# Fitting a minibinder to a PemK/MazF toxin

How can a small protein cover a surface where greasy side chains sit among charged groups and exposed backbone? Burying the first is usually favorable, but the others need new partners when they lose contact with water. That is the problem posed by this site on a type II toxin-antitoxin system PemK/MazF family toxin from Verrucomicrobiota.

The target's sequence is: MNLNRWDVVFVPADEKDTGGHPAVVLSPPDILADPKQSRVNVLVGTKKQPAETVKTHQVVLNGADGLEFMTLLNCALVYQVRKASVLRLAGVVSHARRGAIAVRLRAALGLG

The starting design is a helical minibinder of 69 residues: MTLEEQAAELVEQMENVPDLIEKGKIFVKIQKVEAEENSEFQGLFAQQTEQSIFDAFMMVAGLLEEENS

The two are predicted to dock like this:
């Protein structure tokens, strides 16, 4: 699968998670294009229930990002996954949301 | 002390350390605390190593600093 930074994909949380969880690709083009690099860094998300409050470290993704359901993307959890574990491509983070994600990533990494 | 409070203290420590390598070591601790708060991703966390978490920090931090400069 060809992956690009800001792609919205599905990754399995464990062996039983056959449908996967939404995730956002963070790795830069040189890592993504390199066949010797087996892994990619992602932010992970969960389906947003209507009653859930959006926390300060979260960004909402939706149809503008290629998801059929509202998703709480957790910008404080950076996970490395195998490129081969990516189940499918759903879309790409809308340009308008990339700044909000970057701000939350900076905070989570202590970069202010 | 709650897990949320532990994570907040570690983030404060990380903010006060100027060296990225030292920040990355603190980030490894933070990810461990955050994983306990996020039970649905415990399977993903189990696939991580301290080195993979540190490497993720260095990559993301580098990209964010390039964008900020």
């Amino acid at each position: 699968m060809n992956l690009n930074r800001w792609d919205v994909v599905f990754v399995p949380a464990d062996e039983k998670d056959t449908g996967g969880h939404p995730a956002v690709v963070l790795s830069p083009p040189d890592i993504l294009a390199d066949p010797k690099q087996s892994r990619v860094n992602v932010l992970v998300g969960t389906k947003k229930q209507p009653a859930e409050t959006v926390k300060t470290h979260q960004v909402v993704l939706n149809g503008a990002d290629g998801l059929e359901f509202m998703t709480l993307l957790n910008c404080a959890l950076v996970y490395q996954v195998r490129k081969a574990s990516v189940l499918r491509l759903a879309g790409v983070v809308s340009h308008a949301r990339r700044g909000a994600i970057a701000v939350r990533l900076r905070a989570a990494l202590g970069l202010g | 002390m709650t897990l949320e409070e532990q994570a907040a203290e570690l983030v404060e420590q990380m903010e006060n350390v100027p060296d990225l390598i030292e920040k990355g070591k603190i980030f490894v601790k933070i990810q461990k605390v955050e994983a306990e708060e996020n039970s649905e991703f415990q399977g993903l966390f189990a696939q991580q190593t301290e080195q993979s978490i540190f490497d993720a920090f260095m990559m993301v931090a580098g990209l964010l600093e390039e964008e900020n400069s």

Every structure and binding outcome here comes from computational prediction, not measurement. Each variant alters the working design, meaning the best binder so far, and all substitutions are in the binder.

## The target's strands and their neighbors

How does F45W, in the binder's third helix, alter the interaction? The predicted interaction is essentially unaltered. Both phenylalanine and tryptophan rest against target Y79, and the larger ring finds no further partner. The working design keeps F45.

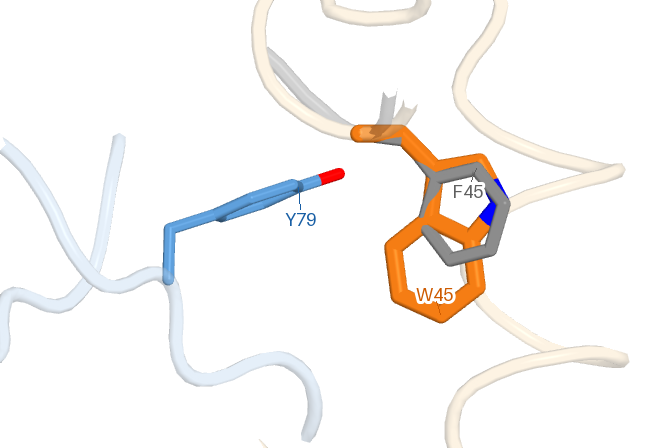
F45W beside target Y79, with the old side chain in gray, the new one in orange and the target's residues in blue. The close-ups each come from a single predicted structure, whose polar contacts are dashed; the text follows the consensus of the predictions, so the two can differ.

Do K23S, E40S and F41M together make a weaker binder? Yes, a far weaker one is predicted. In the second helix, serine loses K23's hydrogen bond to the backbone of target G110 and its contact with L111. In the following loop, binder F41 lies against target A13, H21, V44, T46 and Y79, while methionine keeps only H21 and V44. Position 40 only grazes the target either way, so the other changes are the likelier causes.

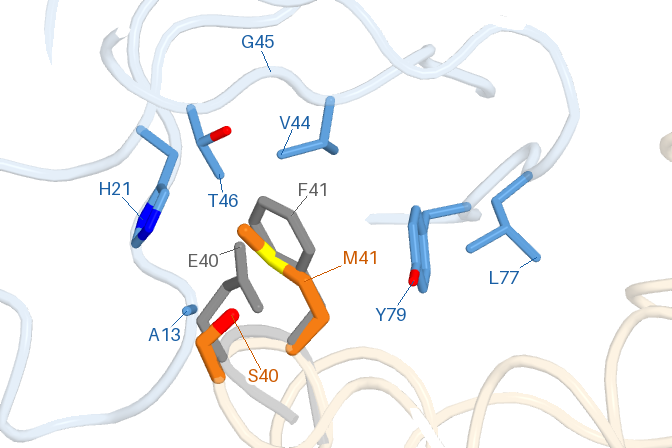
F41M and E40S near target A13, H21, V44, T46 and Y79.

What happens to predicted affinity with F27G, Q48Y and A61I? It falls steeply. In the working design, F27 touches target L109, loop residue Q48 hydrogen-bonds to the backbone of target Q80, and A61 sits at the interface's edge. The variant cannot be placed reliably on the target, so there are no new contacts to explain the loss.

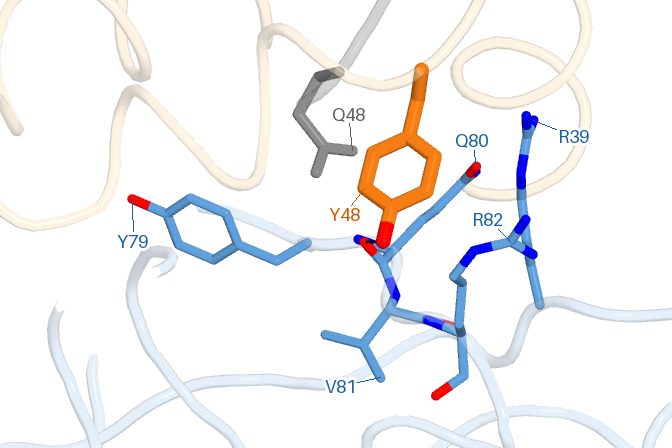
Q48Y with target R39, Y79, Q80, V81 and R82.

## Around the first and second helices

Does E15K, in the first helix, raise, lower or preserve binding? It preserves predicted binding. Either side chain lies against target G110, and reversing the charge changes no other contact, suggesting that charge matters little here. E15 stays.

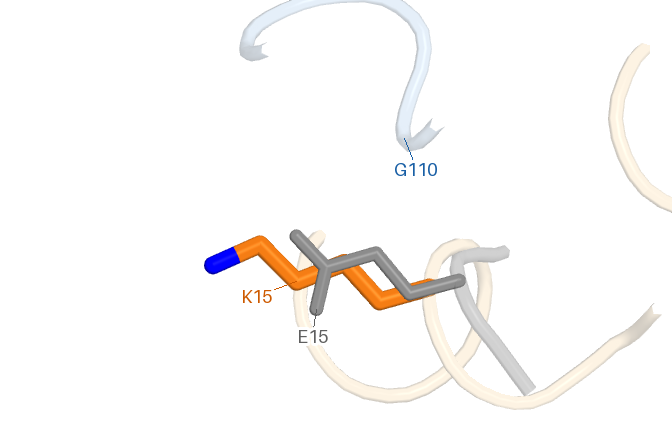
E15K next to target G110.

Would the F27W variant outcompete the working design? Yes, it is predicted to bind better. From the second helix, phenylalanine reaches only target L109, whereas tryptophan also reaches V78 and A108. Its broader ring probably covers this hydrophobic patch more completely. W27 is carried forward.

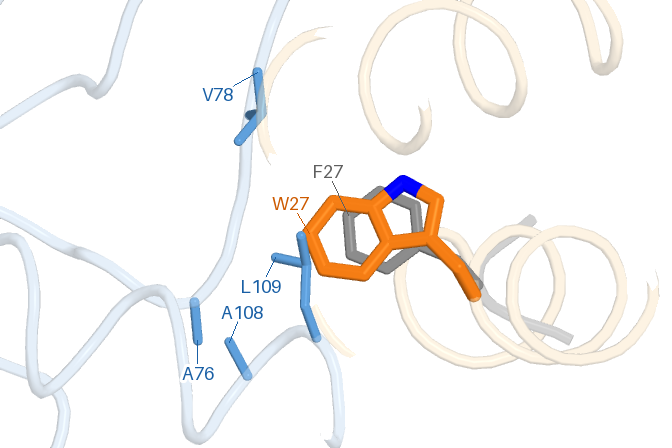
F27W among target A76, V78, A108 and L109.

How does Q48R, in the loop after the third helix, affect the interaction? The modelled interaction is about as strong as before. Glutamine hydrogen-bonds to the backbone of target Q80, while arginine bonds to that of V78 and still touches Q80. This looks like an even trade, and Q48 stays.

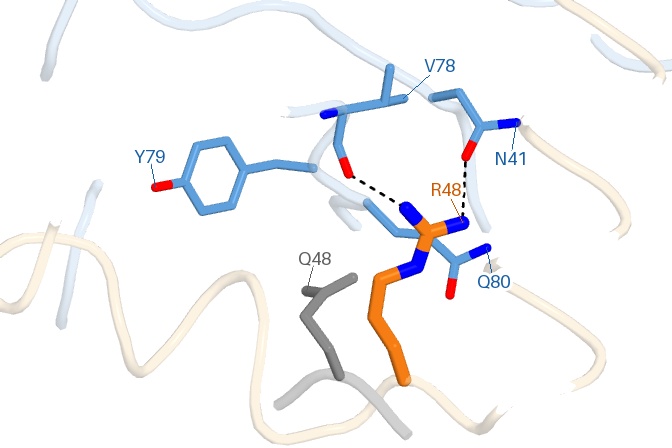
Q48R with target N41, V78, Y79 and Q80.

Do E34Y, Q48R and A61V make this a stronger binder or a weaker one? Much weaker, by prediction. Before the change, binder E34 leans on target L77 and binder A61 skims target L109 and L111. Afterward, no trustworthy bound arrangement emerges. Since Q48R alone is tolerated, suspicion falls on the added bulk at 34 or 61, or on the combination.

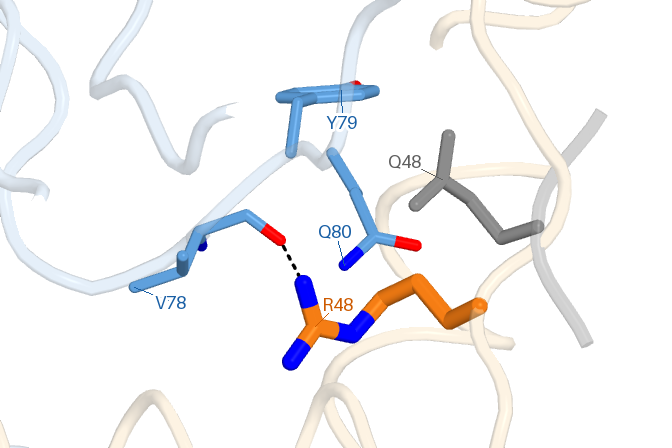
Q48R, one substitution in this variant, beside target V78, Y79 and Q80.

How does predicted affinity respond to W27L? It drops sharply. Leucine keeps the contact with target L109 but gives up V78 and A108, and nearby binder Q31 loses its hydrogen bond to the backbone of target A76. Being hydrophobic is apparently not enough here: the patch seems to suit a broad aromatic face.

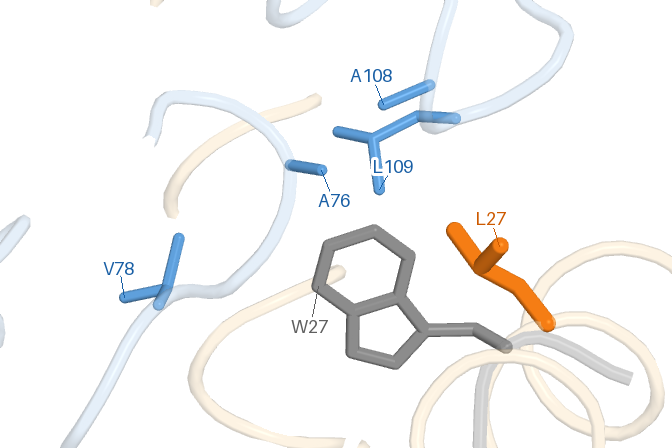
W27L among target A76, V78, A108 and L109.

Consider Q31W with Q48T. Does the pair raise, lower or preserve binding? It greatly lowers computed binding. Binder Q31 hydrogen-bonds to the backbone of target A76 and V78, but tryptophan retains only the V78 bond. Threonine keeps Q48's contacts. Elsewhere, binder E34 leaves target L77 and binder F45 leaves target Y79, though other residues pick up Y79. A bulky ring replacing the amide may be the trouble, but neither substitution is tested alone.

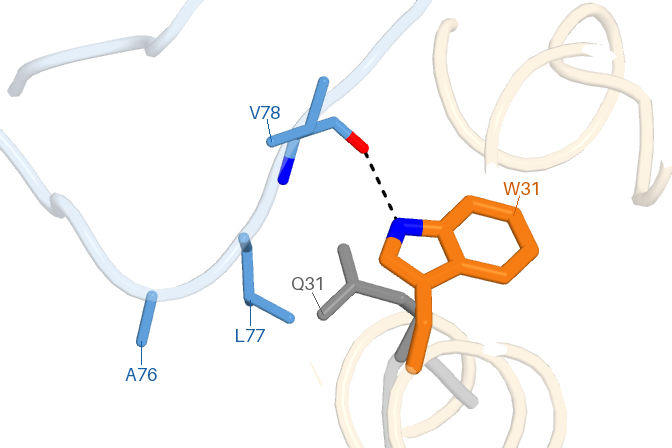
Q31W against target A76, L77 and V78.

## Along the fourth helix

Would a variant with E34Q, E40K and M59E outcompete the working design? Plausibly it would, as predicted binding improves. In the fourth helix, M59 lies against target L26, S27, P28 and N41. Glutamate gives up L26 but hydrogen-bonds to S27 and N41, both natural partners for a carboxylate. Binder Q34 still touches target L77, while K40 trades a hydrogen bond to target H21 for contact with T46. Binder Q48 and S52 also gain hydrogen bonds to target Q80. The credit cannot be divided, and all three substitutions are carried forward.

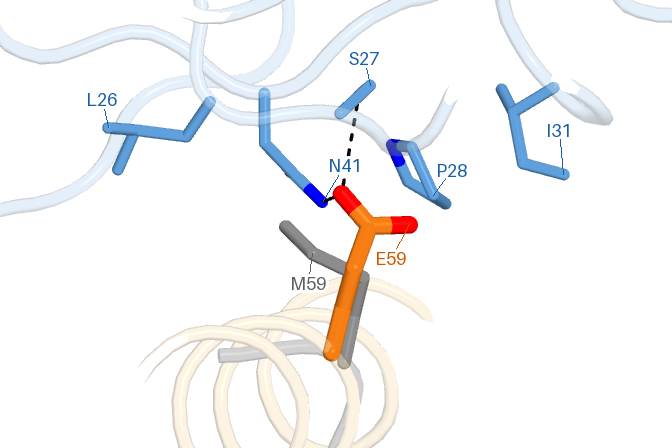
M59E near target L26, S27, P28, I31 and N41.

How do E15Q, V60I and L64R alter the interaction? The predicted interaction is greatly diminished. Binder Q15 still touches target G110, and I60 adds target V78 to valine's contacts. Binder L64, however, nestles against A102, L105 and R106 on a target helix. Arginine loses A102 and L105 and brings a positive charge close to R106. Lost packing and repulsion are a likely explanation, though L64R is not isolated here.

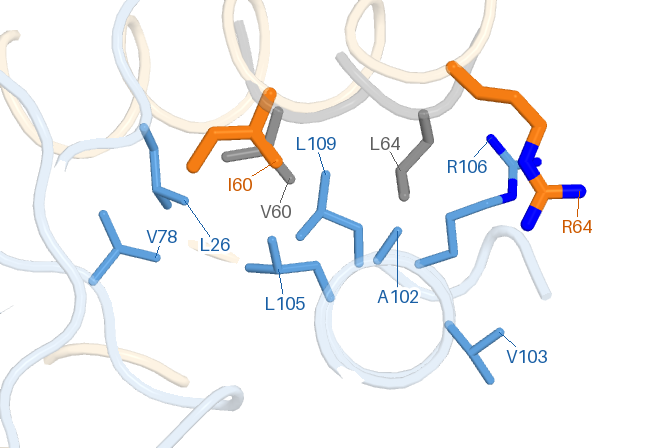
V60I and L64R with target V78, A102, L105, R106 and L109.

Do E59G, L63K and L64V weaken the binder? Yes, it is expected to bind far more weakly. Glycine cannot make E59's hydrogen bonds to target S27 and N41. Lysine at 63 loses target L26 and scarcely reaches R5, while the shorter valine at 64 loses target A102 and L105, touching R106 and L111. With so much of this helix face changed, no single cause stands out.

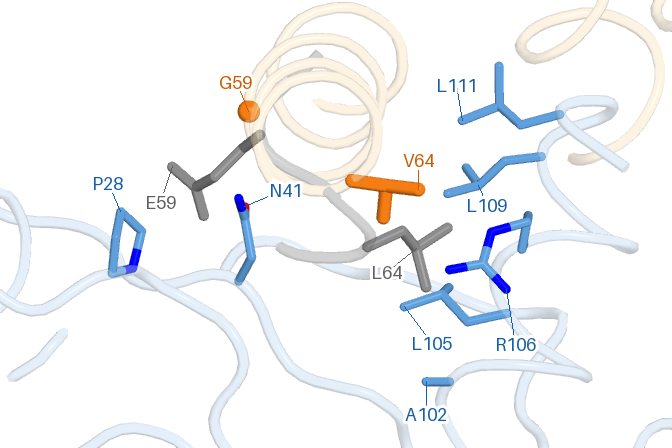
L64V and E59G with target P28, N41, A102, L105, R106 and L111.

What change in predicted affinity follows from I30Y and N68E? It rises. Neither original residue has a consistent partner on the target. Tyrosine now reaches from the second helix to target A108, and glutamate, near the end of the fourth, forms a salt bridge with target R106. Either or both may help by extending the interface, and both join the working design.

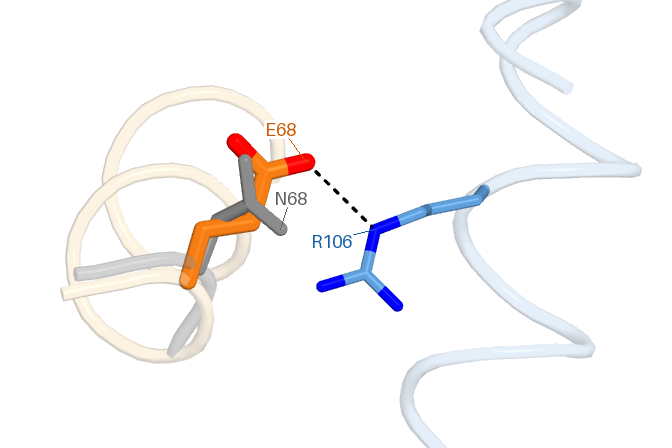
N68E beside target R106.

Does L64D raise, lower or preserve binding? It lowers predicted binding severely. Aspartate keeps none of leucine's contacts with target A102, L105 and R106, and binder E68 loses its salt bridge too. A negative charge might seem attractive near an arginine, but this spot appears to need nonpolar packing that a short carboxylate cannot supply.

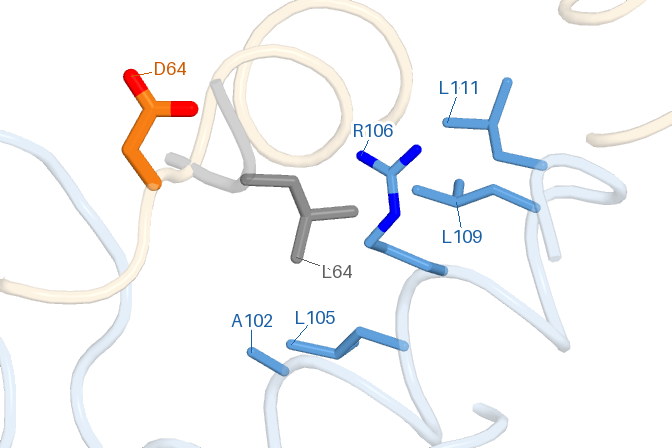
L64D near target A102, L105, R106, L109 and L111.

Would a variant with K40E and E59M outcompete the working design? Plausibly not, as they look evenly matched in the prediction. Both substitutions restore starting residues. E40 regains its hydrogen bond to target H21, and M59 exchanges hydrogen bonds for packing against target L26 and N41. This cautions against crediting the earlier gain to E59 alone. The working design keeps K40 and E59.

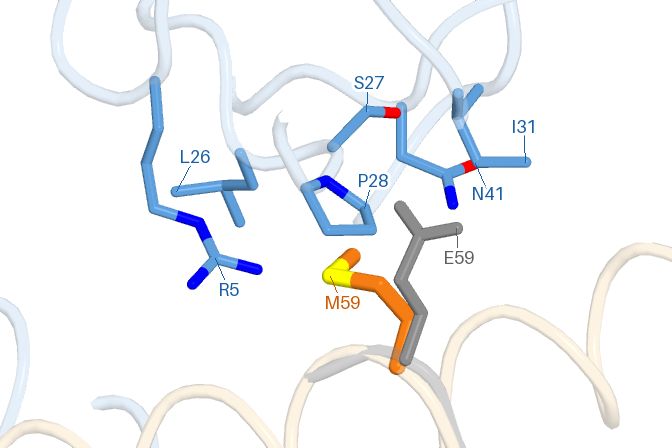
E59M with target L26, S27, P28 and N41.

How does I53V, early in the fourth helix, alter the interaction? It leaves the computed interaction much the same. Both side chains merely brush target Q80, so removing a little bulk probably costs the interface nothing. I53 stays.

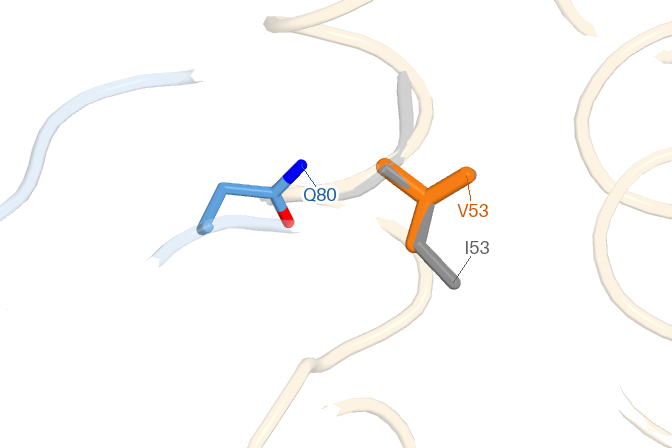
I53V near target Q80.

Does L64Y make the binder weaker or stronger? Far weaker, according to the prediction. Yet tyrosine keeps leucine's partners, adds target L109 and L111, and hydrogen-bonds to the backbone of A102 and R106. These contacts do not explain the result. The large ring may displace the helix, since neighboring binder L63 shifts from target W6 and L26 toward P28.

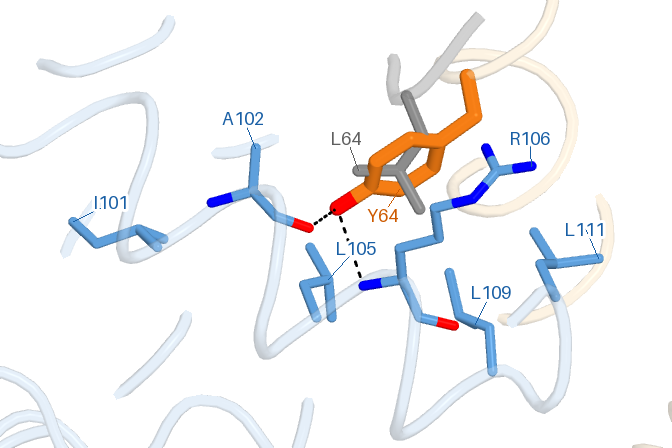
L64Y among target A102, L105, R106, L109 and L111.

Where does E68W take predicted affinity? It holds about steady. Tryptophan gives up the salt bridge with target R106 and settles against A102, while binder W27 and Y30 gain contacts with target A108 and A76, respectively. The gains may offset the loss, and E68 stays.

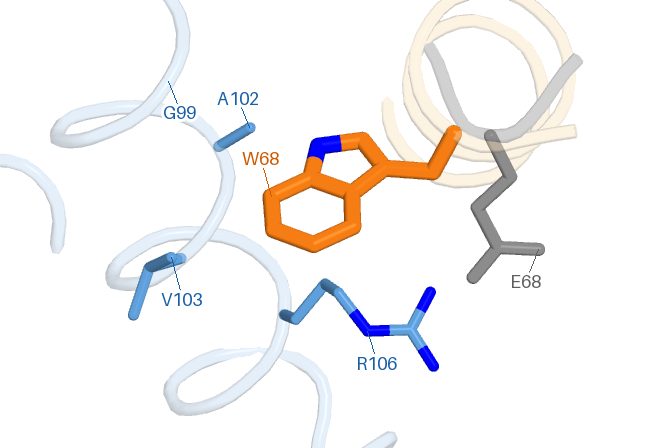
E68W with target G99, A102, V103 and R106.

## The interface as a whole

The best design carries F27W, I30Y, E34Q, E40K, M59E and N68E. It is predicted to bind far better than the start, with a confidently modelled interface.

Its sequence is: MTLEEQAAELVEQMENVPDLIEKGKIWVKYQKVQAEENSKFQGLFAQQTEQSIFDAFMEVAGLLEEEES

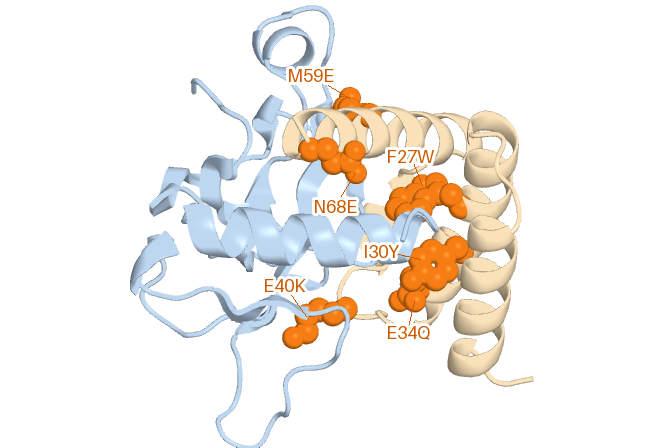
The whole final complex, with the target in pale blue, the binder in pale orange and side chains that differ from the start as orange spheres.

What does this target want from a binder? The clearest preferences are at binder positions 27 and 64. At 27, the predictions favor a broad aromatic ring over target V78, A108 and L109, with tryptophan ahead of both phenylalanine and leucine. At 64, they favor leucine against target A102, L105 and R106. Aspartate and tyrosine each do much worse there, as do combinations containing arginine or valine, suggesting that both shape and nonpolar character matter.

Less directly, the combined substitutions favor keeping the aromatic F41 against the target's strands, the nonpolar L63 beside target L26, and K23 and Q31 as hydrogen-bond donors to the target's backbone. They also favor extending the rim with Y30 and E68 together, although tryptophan serves about equally at 68. Binder positions 15, 40, 45, 48, 53 and 59 each tolerate an alternative. What the predictions discourage is shrinking the hydrophobic anchors, giving up backbone hydrogen bonds without replacement, and putting charge or a bulky ring at position 64.